Interviewer: What is the target?

Designer: It is the bacterial cell division protein DedD, possibly just one domain of it. The partner is a helical minibinder of 76 residues.

Interviewer: The target sequence is: MAEEKIIRPNWDEYFLGLIEPIGKRATCGRGRSGAVIVSPHRTILATGYVGAPPGQPHCDEVGHMMRTVIDEAGNQSQHCVRTLHAEENAILQCAKDGIKIEGATLYCKMVPCYNCAMRIVRVGVKKVVAQKRYHADGLSVKLFNDANVELIIIENTTEEYKNQ

The starting binder is: GEDLEELRPYFESEESFELFLIFQLMEEGPDDEAVLRRLASRGSRAARALAEHAEEFDHYGFDPDELRALAELAAQ

Predicted structure:
């Protein structure tokens, strides 16, 4: 009987493997996602999962909340009072704890949305590793490229729609 | 603000660009009528793209069933 090959995950595979268990802490039934910020020396600086800010009800407890926002002209719009994304929470935890992010790698499930991508660039992340792309991620990809943030996508190119 | 049509070249397809426009609108927290107006103004391509790929919005907390229902309504 041939012995089964034992494959040690490389560092990116290792840190990506943490995303799912971290994401199981999410307080929202949608967007169960984790994020890991790793130093250039492969030390975990912070983890984050989808959840409401401290002191606010979580979506799993109260559902998604919509509120009407009135601008300066008196126009109304509906805004979701919803959770922070895993990437954003991980970055904010570093800020709260006084942990420097400059030069770090961020691991996440999907390419960060544009708002998170702007924060990722601003705090000095040098590399983002995501498991997959999605159709709406093009501006984030552009932002990372323009800012010289390396983006690595493990599962596919944009031509593969694996979870339709 | 920016003219969002200038962003088209950064997307691989018309469908990807339409999904981005919907995603950006949803980030602003609009009511259903605003989403319907966006879909109507963009033609059947936007509604079809949303119906086909609504599950991608779930990751960021948007209900795919609700979005598919809006896409179906806009297609009528």
């Amino acid at each position: 009987m041939a012995e089964e090959k034992i494959i040690r995950p490389n560092w990116d595979e290792y840190f990506l493997g943490l995303i799912e268990p971290i994401g199981k802490r999410a307080t929202c039934g949608r967007g169960r996602s984790g994020a890991v910020i790793v130093s250039p020396h492969r030390t975990i600086l912070a983890t984050g999962y989808v959840g409401a800010p401290p002191g606010q009800p979580h979506c799993d407890e109260v559902g998604h909340m919509m509120r009407t926002v009135i601008d300066e002209a008196g126009n109304q719009s509906q805004h979701c009072v919803r959770t922070l994304h895993a990437e954003e929470n991980a970055i904010l935890q570093c800020a709260k704890d006084g942990i420097k992010i400059e030069g770090a790698t961020l691991y996440c499930k999907m390419v960060p949305c544009y708002n998170c991508a702007m924060r990722i660039v601003r705090v000095g992340v040098k590399k983002v590793v995501a498991q997959k792309r999605y159709h709406a991620d093009g501006l984030s990809v552009k932002l990372f490229n323009d800012a010289n943030v390396e983006l690595i996508i493990i599962e596919n190119t944009t031509e593969e729609y694996k979870n339709q | 603000g920016e003219d969002l049509e200038e962003l088209r070249p950064y997307f691989e397809s018309e469908e990807s660009f339409e999904l981005f426009l919907i995603f950006q609108l949803m980030e602003e927290g609009p009511d259903d009528e605003a989403v319907l107006r966006r879909l109507a103004s963009r033609g059947s391509r936007a509604a079809r793209a949303l119906a086909e790929h609504a599950e991608e919005f779930d990751h960021y907390g948007f209900d795919p069933d609700e979005l598919r229902a809006l896409a179906e309504l806009a297609a009528q």

Where do they meet?

Designer: Mostly on the target's loop from Arg133 to Ala136 and the helix after it, which carries Gly138, Leu139 and Lys142. Neighboring loops contribute Arg30, His85 and the stretch from Lys109 to Cys113. All structures and binding outcomes here are computed, and none is measured.

Interviewer: We compare each mutant with the working design, the best so far. Which way does binding move with Phe11Met/Glu27His/Glu28Leu/Asp31Ser?

Designer: Sharply downward, in the prediction, and the mutant has no reliable bound position. The binder's Phe11, in a loop, originally rests on the target's Gly138 and Leu139. Its Glu27 only grazes the target's His85, while Glu28 and Asp31 make no lasting contact. Losing the aromatic ring is a plausible cause, but the four mutations cannot be separated.

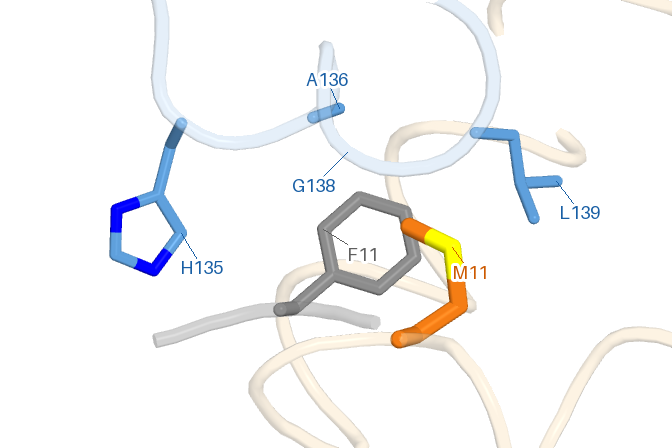
Phe11Met near the target's Gly138 and Leu139, with the old side chain gray, the new one orange and target residues blue. In every panel, a dashed line is a polar contact in that particular model; the text follows the consensus of the predictions, so the two can differ.

Interviewer: Does Leu7Tyr/Glu27Leu/His53Asp reduce affinity?

Designer: Yes, predicted affinity falls greatly, again with no dependable pose. In the working design, the binder's Leu7 in helix 1 lies against the target's Leu139, and its His53 in helix 4 against the target's His135. A short, charged aspartate may replace that ring poorly, though the bulkier Tyr7 or the loss of Glu27 could also be responsible.

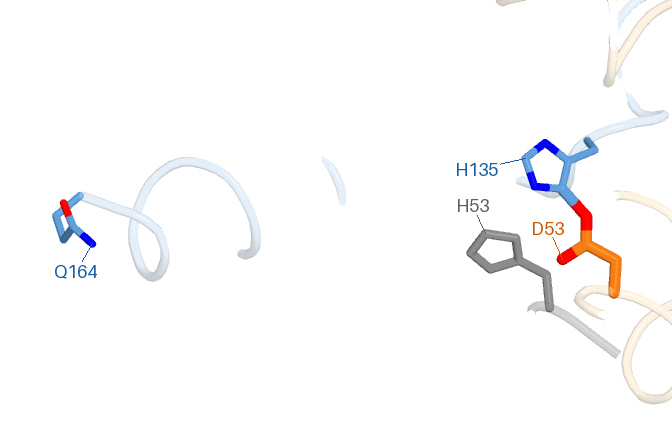
His53Asp with the target's His135 and Gln164.

Interviewer: How does Tyr60Phe stack up against the working design?

Designer: Far ahead in predicted binding, so it becomes the working design. The binder's Tyr60, in a loop, sits against the target's His85, Cys113 and Tyr134, and hydrogen-bonds to Tyr134 and the backbone of Val111. Phenylalanine gives up both bonds and the Cys113 contact, keeps His85 and Tyr134, and reaches Met110. The binder's His59 also leaves the target's Lys109. Only a hydroxyl is removed, so I infer that this pocket prefers a nonpolar ring. Hydrogen bonds do not always repay the cost of taking a polar group out of water.

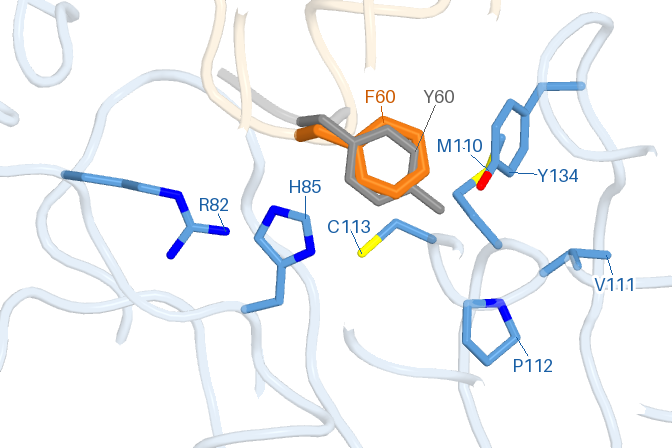
Tyr60Phe among the target's His85, Met110, Val111, Cys113 and Tyr134.

Interviewer: Does Gln24Asn help, hurt or do neither?

Designer: It hurts predicted binding. The binder's Gln24, in helix 2, brushes the target's Tyr114 and Asn115. Asparagine is one carbon shorter and makes no lasting contact, and the binder's Glu27 loses a hydrogen bond to the target's His85. Reach seems to matter here, and asparagine is also less suited to a helix.

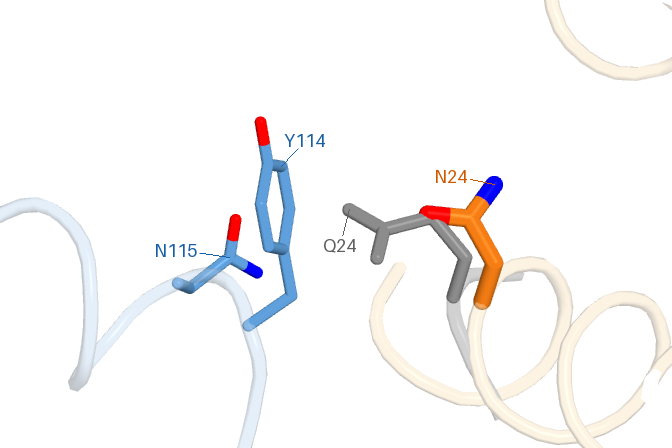
Gln24Asn beside the target's Tyr114 and Asn115.

Interviewer: Which direction does His59Glu take binding?

Designer: Neither, by the computation, so it is not kept. The binder's His59, in a loop, touches the target's Met110. Glutamate retains that, adds packing and a salt bridge with Lys109, and makes a backbone hydrogen bond to Ser33. The charges match, but an exposed salt bridge competes with water, which may explain the lack of gain.

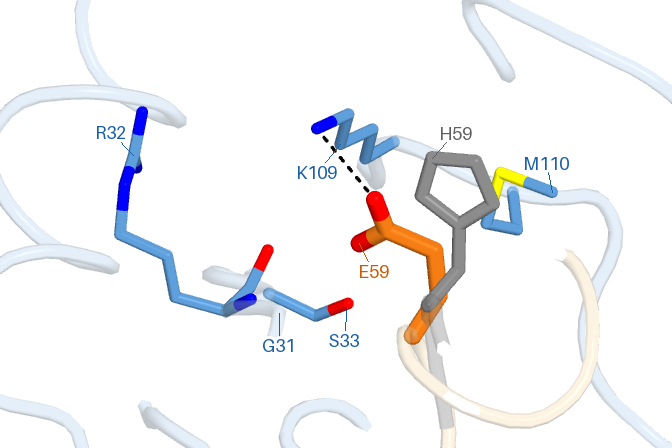
His59Glu with the target's Ser33, Lys109 and Met110.

Interviewer: Is affinity reduced by Leu7Gln/Gly29Val/His59Gln/Leu70Gln?

Designer: Yes, a large drop is predicted, with no trustworthy pose. Binder positions 7 and 59 originally touch the target's Leu139 and Met110, respectively, while Gly29 and Leu70 skim its Met66 and Arg67. Two leucines turn polar and a flexible loop glycine turns bulky, so either the interface or the binder's own fold could suffer.

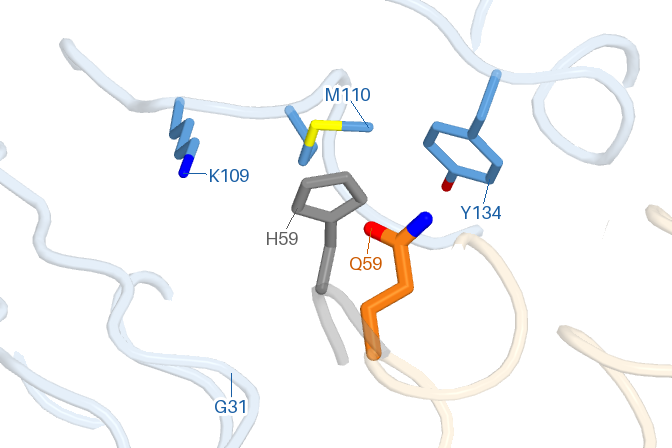
His59Gln laid onto the earlier design's pose, near the target's Lys109 and Met110.

Interviewer: Where does Phe23Gln/Pro30Ala/Glu66His stand against the working design?

Designer: Ahead in predicted binding, and all three mutations carry forward. The binder's Phe23, in helix 2, lies on the target's Cys113 and Ala136, whereas glutamine only grazes those and Tyr134. Binder positions 30 and 66 lose faint contacts with the target's Arg67. The binder's Asp31 and Asp32 let go of the target's Thr68, and Asp32 loses its salt bridge to Arg67, while His59 regains the target's Lys109. These changes, mostly losses, don't explain the improvement.

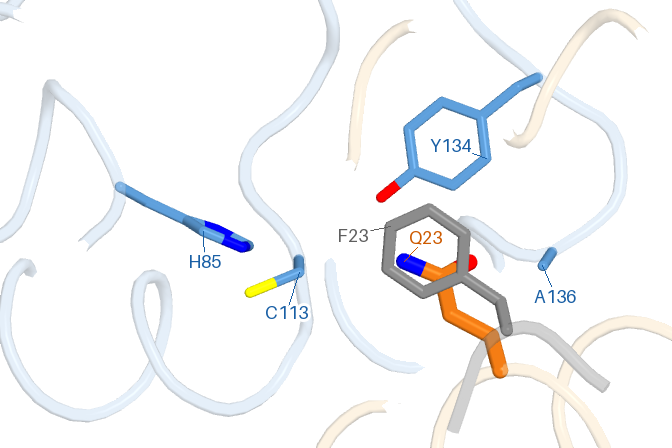
Phe23Gln beside the target's Cys113, Tyr134 and Ala136.

Interviewer: On this background, how do you rate His59Glu?

Designer: Neutral for predicted binding, and it is set aside. Both side chains touch the target's Lys109 and Met110. Glutamate adds the Lys109 salt bridge, and the binder's Phe60 picks up the target's Met110, yet neither brings a clear benefit.

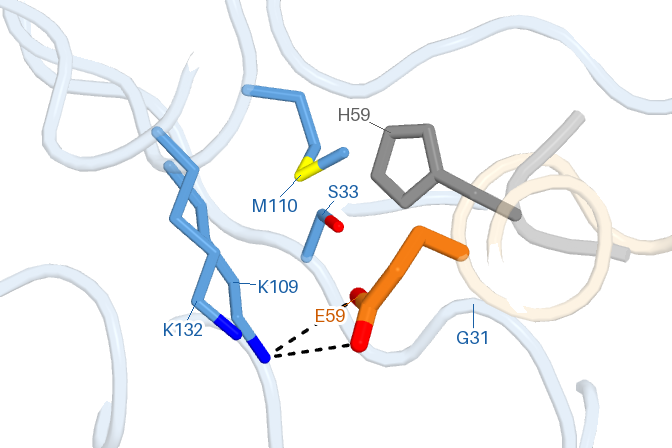
His59Glu near the target's Lys109 and Met110.

Interviewer: Does binding go up or down with Ser16Val?

Designer: Steeply down, according to the model. Serine and valine at this spot in the binder's helix 2 both touch the target's His135, but their neighbors rearrange. The binder's Leu19 moves from the target's His135 to Ala136, its Phe20 from Ala136 to Tyr114, and its His66 meets the target's Ser77. I suspect that branched valine is too bulky here and disturbs how the helix sits.

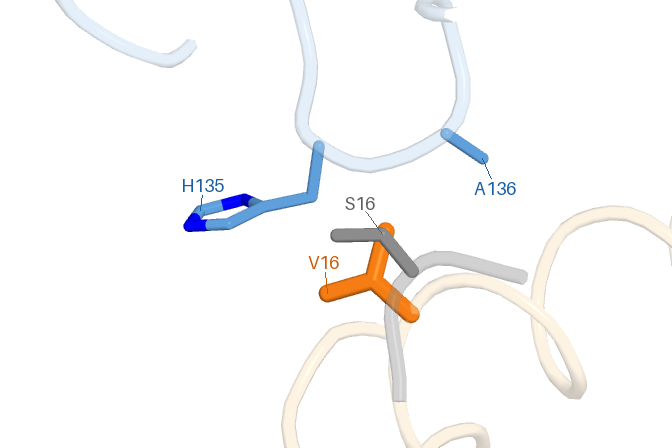
Ser16Val against the target's His135 and Ala136.

Interviewer: Does Leu7Phe/His59Glu/Ala75Leu cost affinity?

Designer: No, predicted affinity holds steady, and the working design stays. The binder's Phe7 rests on the target's Leu139 just as leucine does. Its Glu59 adds the salt bridge to the target's Lys109 and a hydrogen bond to Ser33, and its Phe60 gains Met110. Binder position 75, in helix 5, has no lasting target contact either way. The larger hydrophobic side chains appear tolerated.

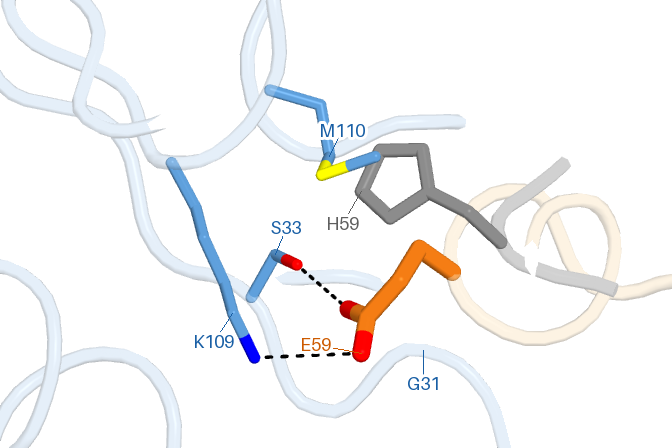
His59Glu with the target's Ser33, Lys109 and Met110.

Interviewer: How does Glu27Tyr/His59Val/Asp63Glu compare?

Designer: It is predicted to fall far behind, and the binder shifts on the target. Its Glu27, in helix 2, hydrogen-bonds to the target's His85, while tyrosine instead leans on His85 and Asn115. The binder's Val59 keeps the target's Lys109 and Met110, its Glu63 keeps the salt bridge to Arg30, and its Phe20 gains Tyr114. Trading a hydrogen bond for a bulky ring may drive the shift, but that mutation is not tested alone.

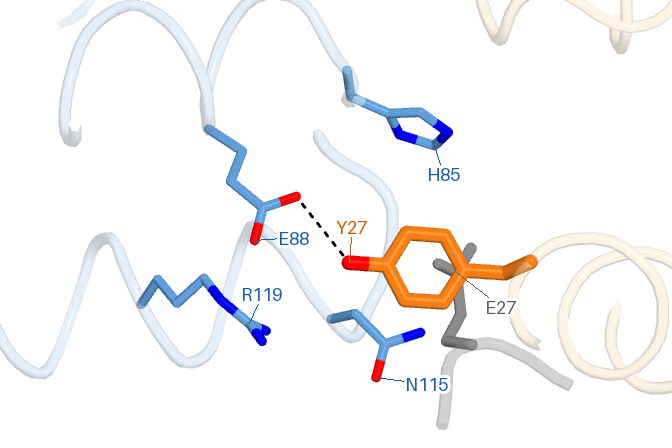
Glu27Tyr near the target's His85 and Asn115.

Interviewer: Is His53Tyr helpful, harmful or neutral?

Designer: Neutral in the prediction, so it is not adopted. Either ring lies against the target's His135, which suggests they do much the same job.

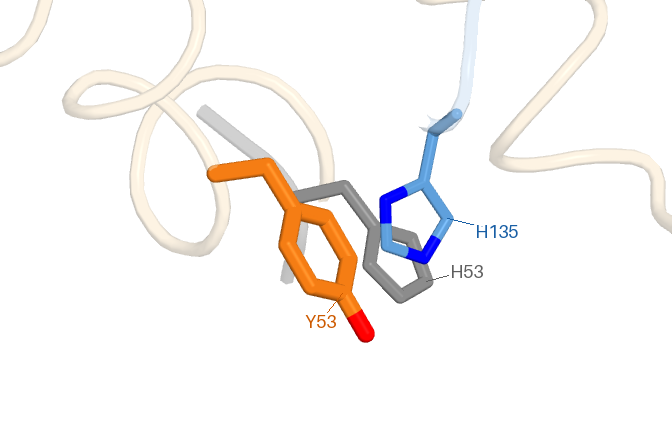
His53Tyr beside the target's His135.

Interviewer: Does Glu72Arg move binding either way?

Designer: No real change is predicted, and it is left out. Neither side chain at this position in the binder's helix 5 holds a contact with the target, which probably explains why reversing the charge matters so little.

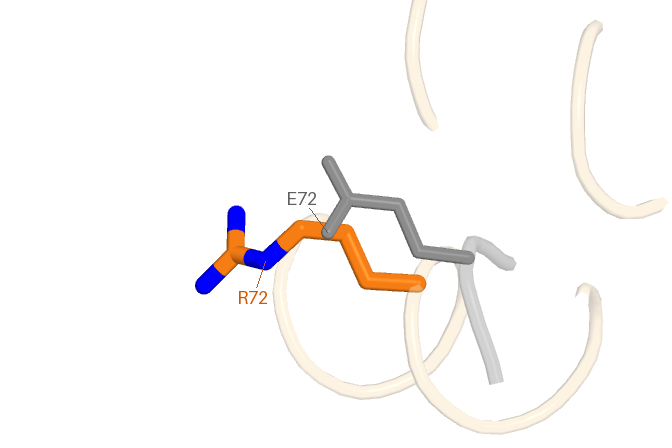
Glu72Arg, with no target residue close enough to be drawn.

Interviewer: Does Ser16Ala/Arg38His/His53Tyr/His59Glu lower affinity?

Designer: No, predicted affinity rises, and all four join the working design. The binder's Ala16 and Tyr53 keep their contacts with the target's His135, and position 38, in helix 3, stays off the interface. Its Glu59 forms the salt bridge to the target's Lys109, and its Phe60 gains Met110. His53Tyr and His59Glu are each neutral alone, which points to the other two or to the combination. Alanine is small and favors helices, so it could fit where valine seems crowded, but that remains an inference.

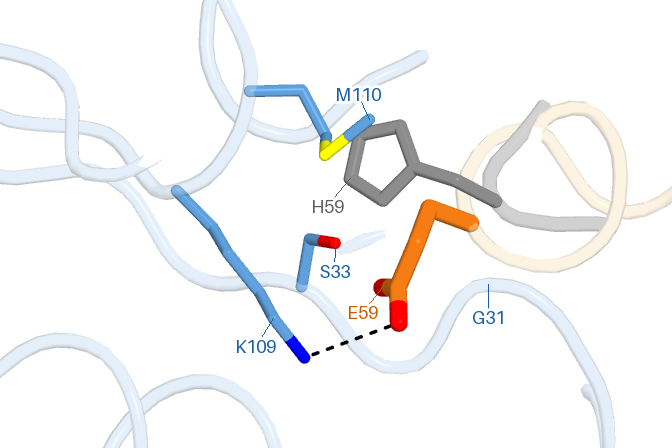
His59Glu next to the target's Lys109 and Met110.

Interviewer: How does Tyr10Thr/Phe20Asp/Phe60Trp measure up?

Designer: Far behind in predicted binding, with a shifted pose. The binder's Phe20, in helix 2, covers the target's Tyr114, Ala136 and Leu139, but aspartate keeps only Ala136. The binder's Thr10 adds the target's Gly138 and Leu139 to Tyr10's contact with Lys142. Its Trp60 adds Cys113 and a backbone hydrogen bond to Gly31, and its Gln23 settles on Ala136. Placing a charge on a hydrophobic patch may outweigh those gains, although tryptophan could also be too large.

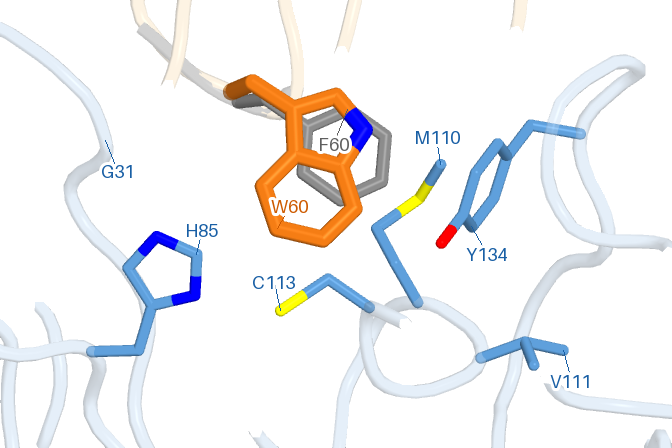
Phe60Trp, with the old binder laid onto the new pose, among the target's Gly31, His85, Met110, Cys113 and Tyr134.

Interviewer: What is your rating of Glu2Pro/Leu4Tyr/Leu7Phe?

Designer: It helps predicted binding and becomes the working design. Binder position 2 makes no lasting contact before or after. Leu4, in the binder's opening loop, has none either, but Tyr4 reaches the target's Leu139, which Phe7 also touches in place of Leu7. Fuller coverage of that hydrophobic side chain is a reasonable explanation, though no mutant isolates Tyr4.

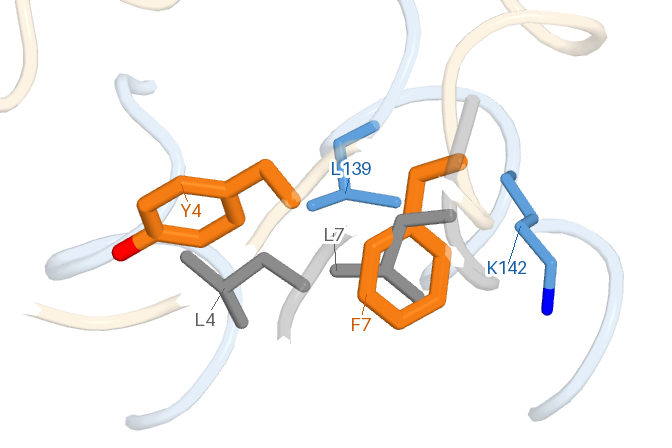
Leu7Phe and Leu4Tyr near the target's Leu139 and Lys142.

Interviewer: Which design is best overall?

Designer: That one, with a confidently modelled interface and predicted binding far better than at the start. Its sequence is: GPDYEEFRPYFESEEAFELFLIQQLMEEGADDEAVLRHLASRGSRAARALAEYAEEFDEFGFDPDHLRALAELAAQ

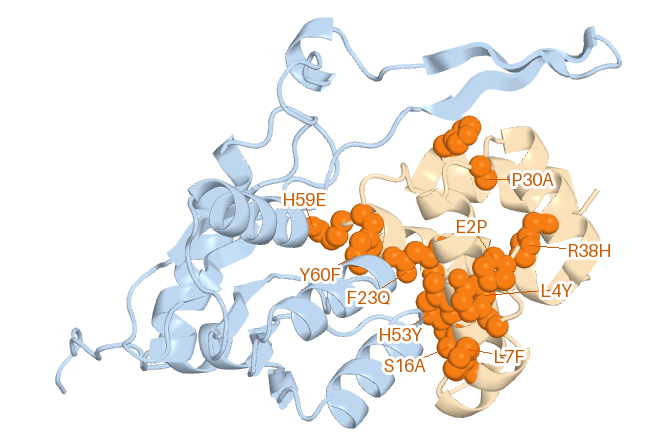
The whole final complex, with the target pale blue, the binder pale orange and side chains that differ from the start as orange spheres.

Interviewer: So what does this target want from a binder?

Designer: The predictions favor hydrophobic cover for the target's Leu139, supplied by the binder's Tyr4, Phe7, Phe11 and Phe20. Around the target's His135, they favor a small residue at binder position 16, leucine at 19, a ring at 53 and a hydrogen-bonding glutamate at 56. The clearest single preference is phenylalanine over tyrosine at binder position 60, against the target's Met110 and Tyr134.

Among polar contacts, the binder's Gln24 reaches the target's Tyr114, and its Glu27 hydrogen-bonds to His85. Acidic residues face the target's positive charges: Glu12 pairs with Arg133, Asp58 and Asp63 with Arg30, and Glu59 with Lys109, although that last pair gives no predicted gain alone.

The predictions argue against valine at binder position 16 and against shortening Gln24 to asparagine. More tentatively, since the evidence comes from combined mutations, they discourage polar or charged residues at 7 and 20, losing the rings at 11 and 53, and replacing Glu27.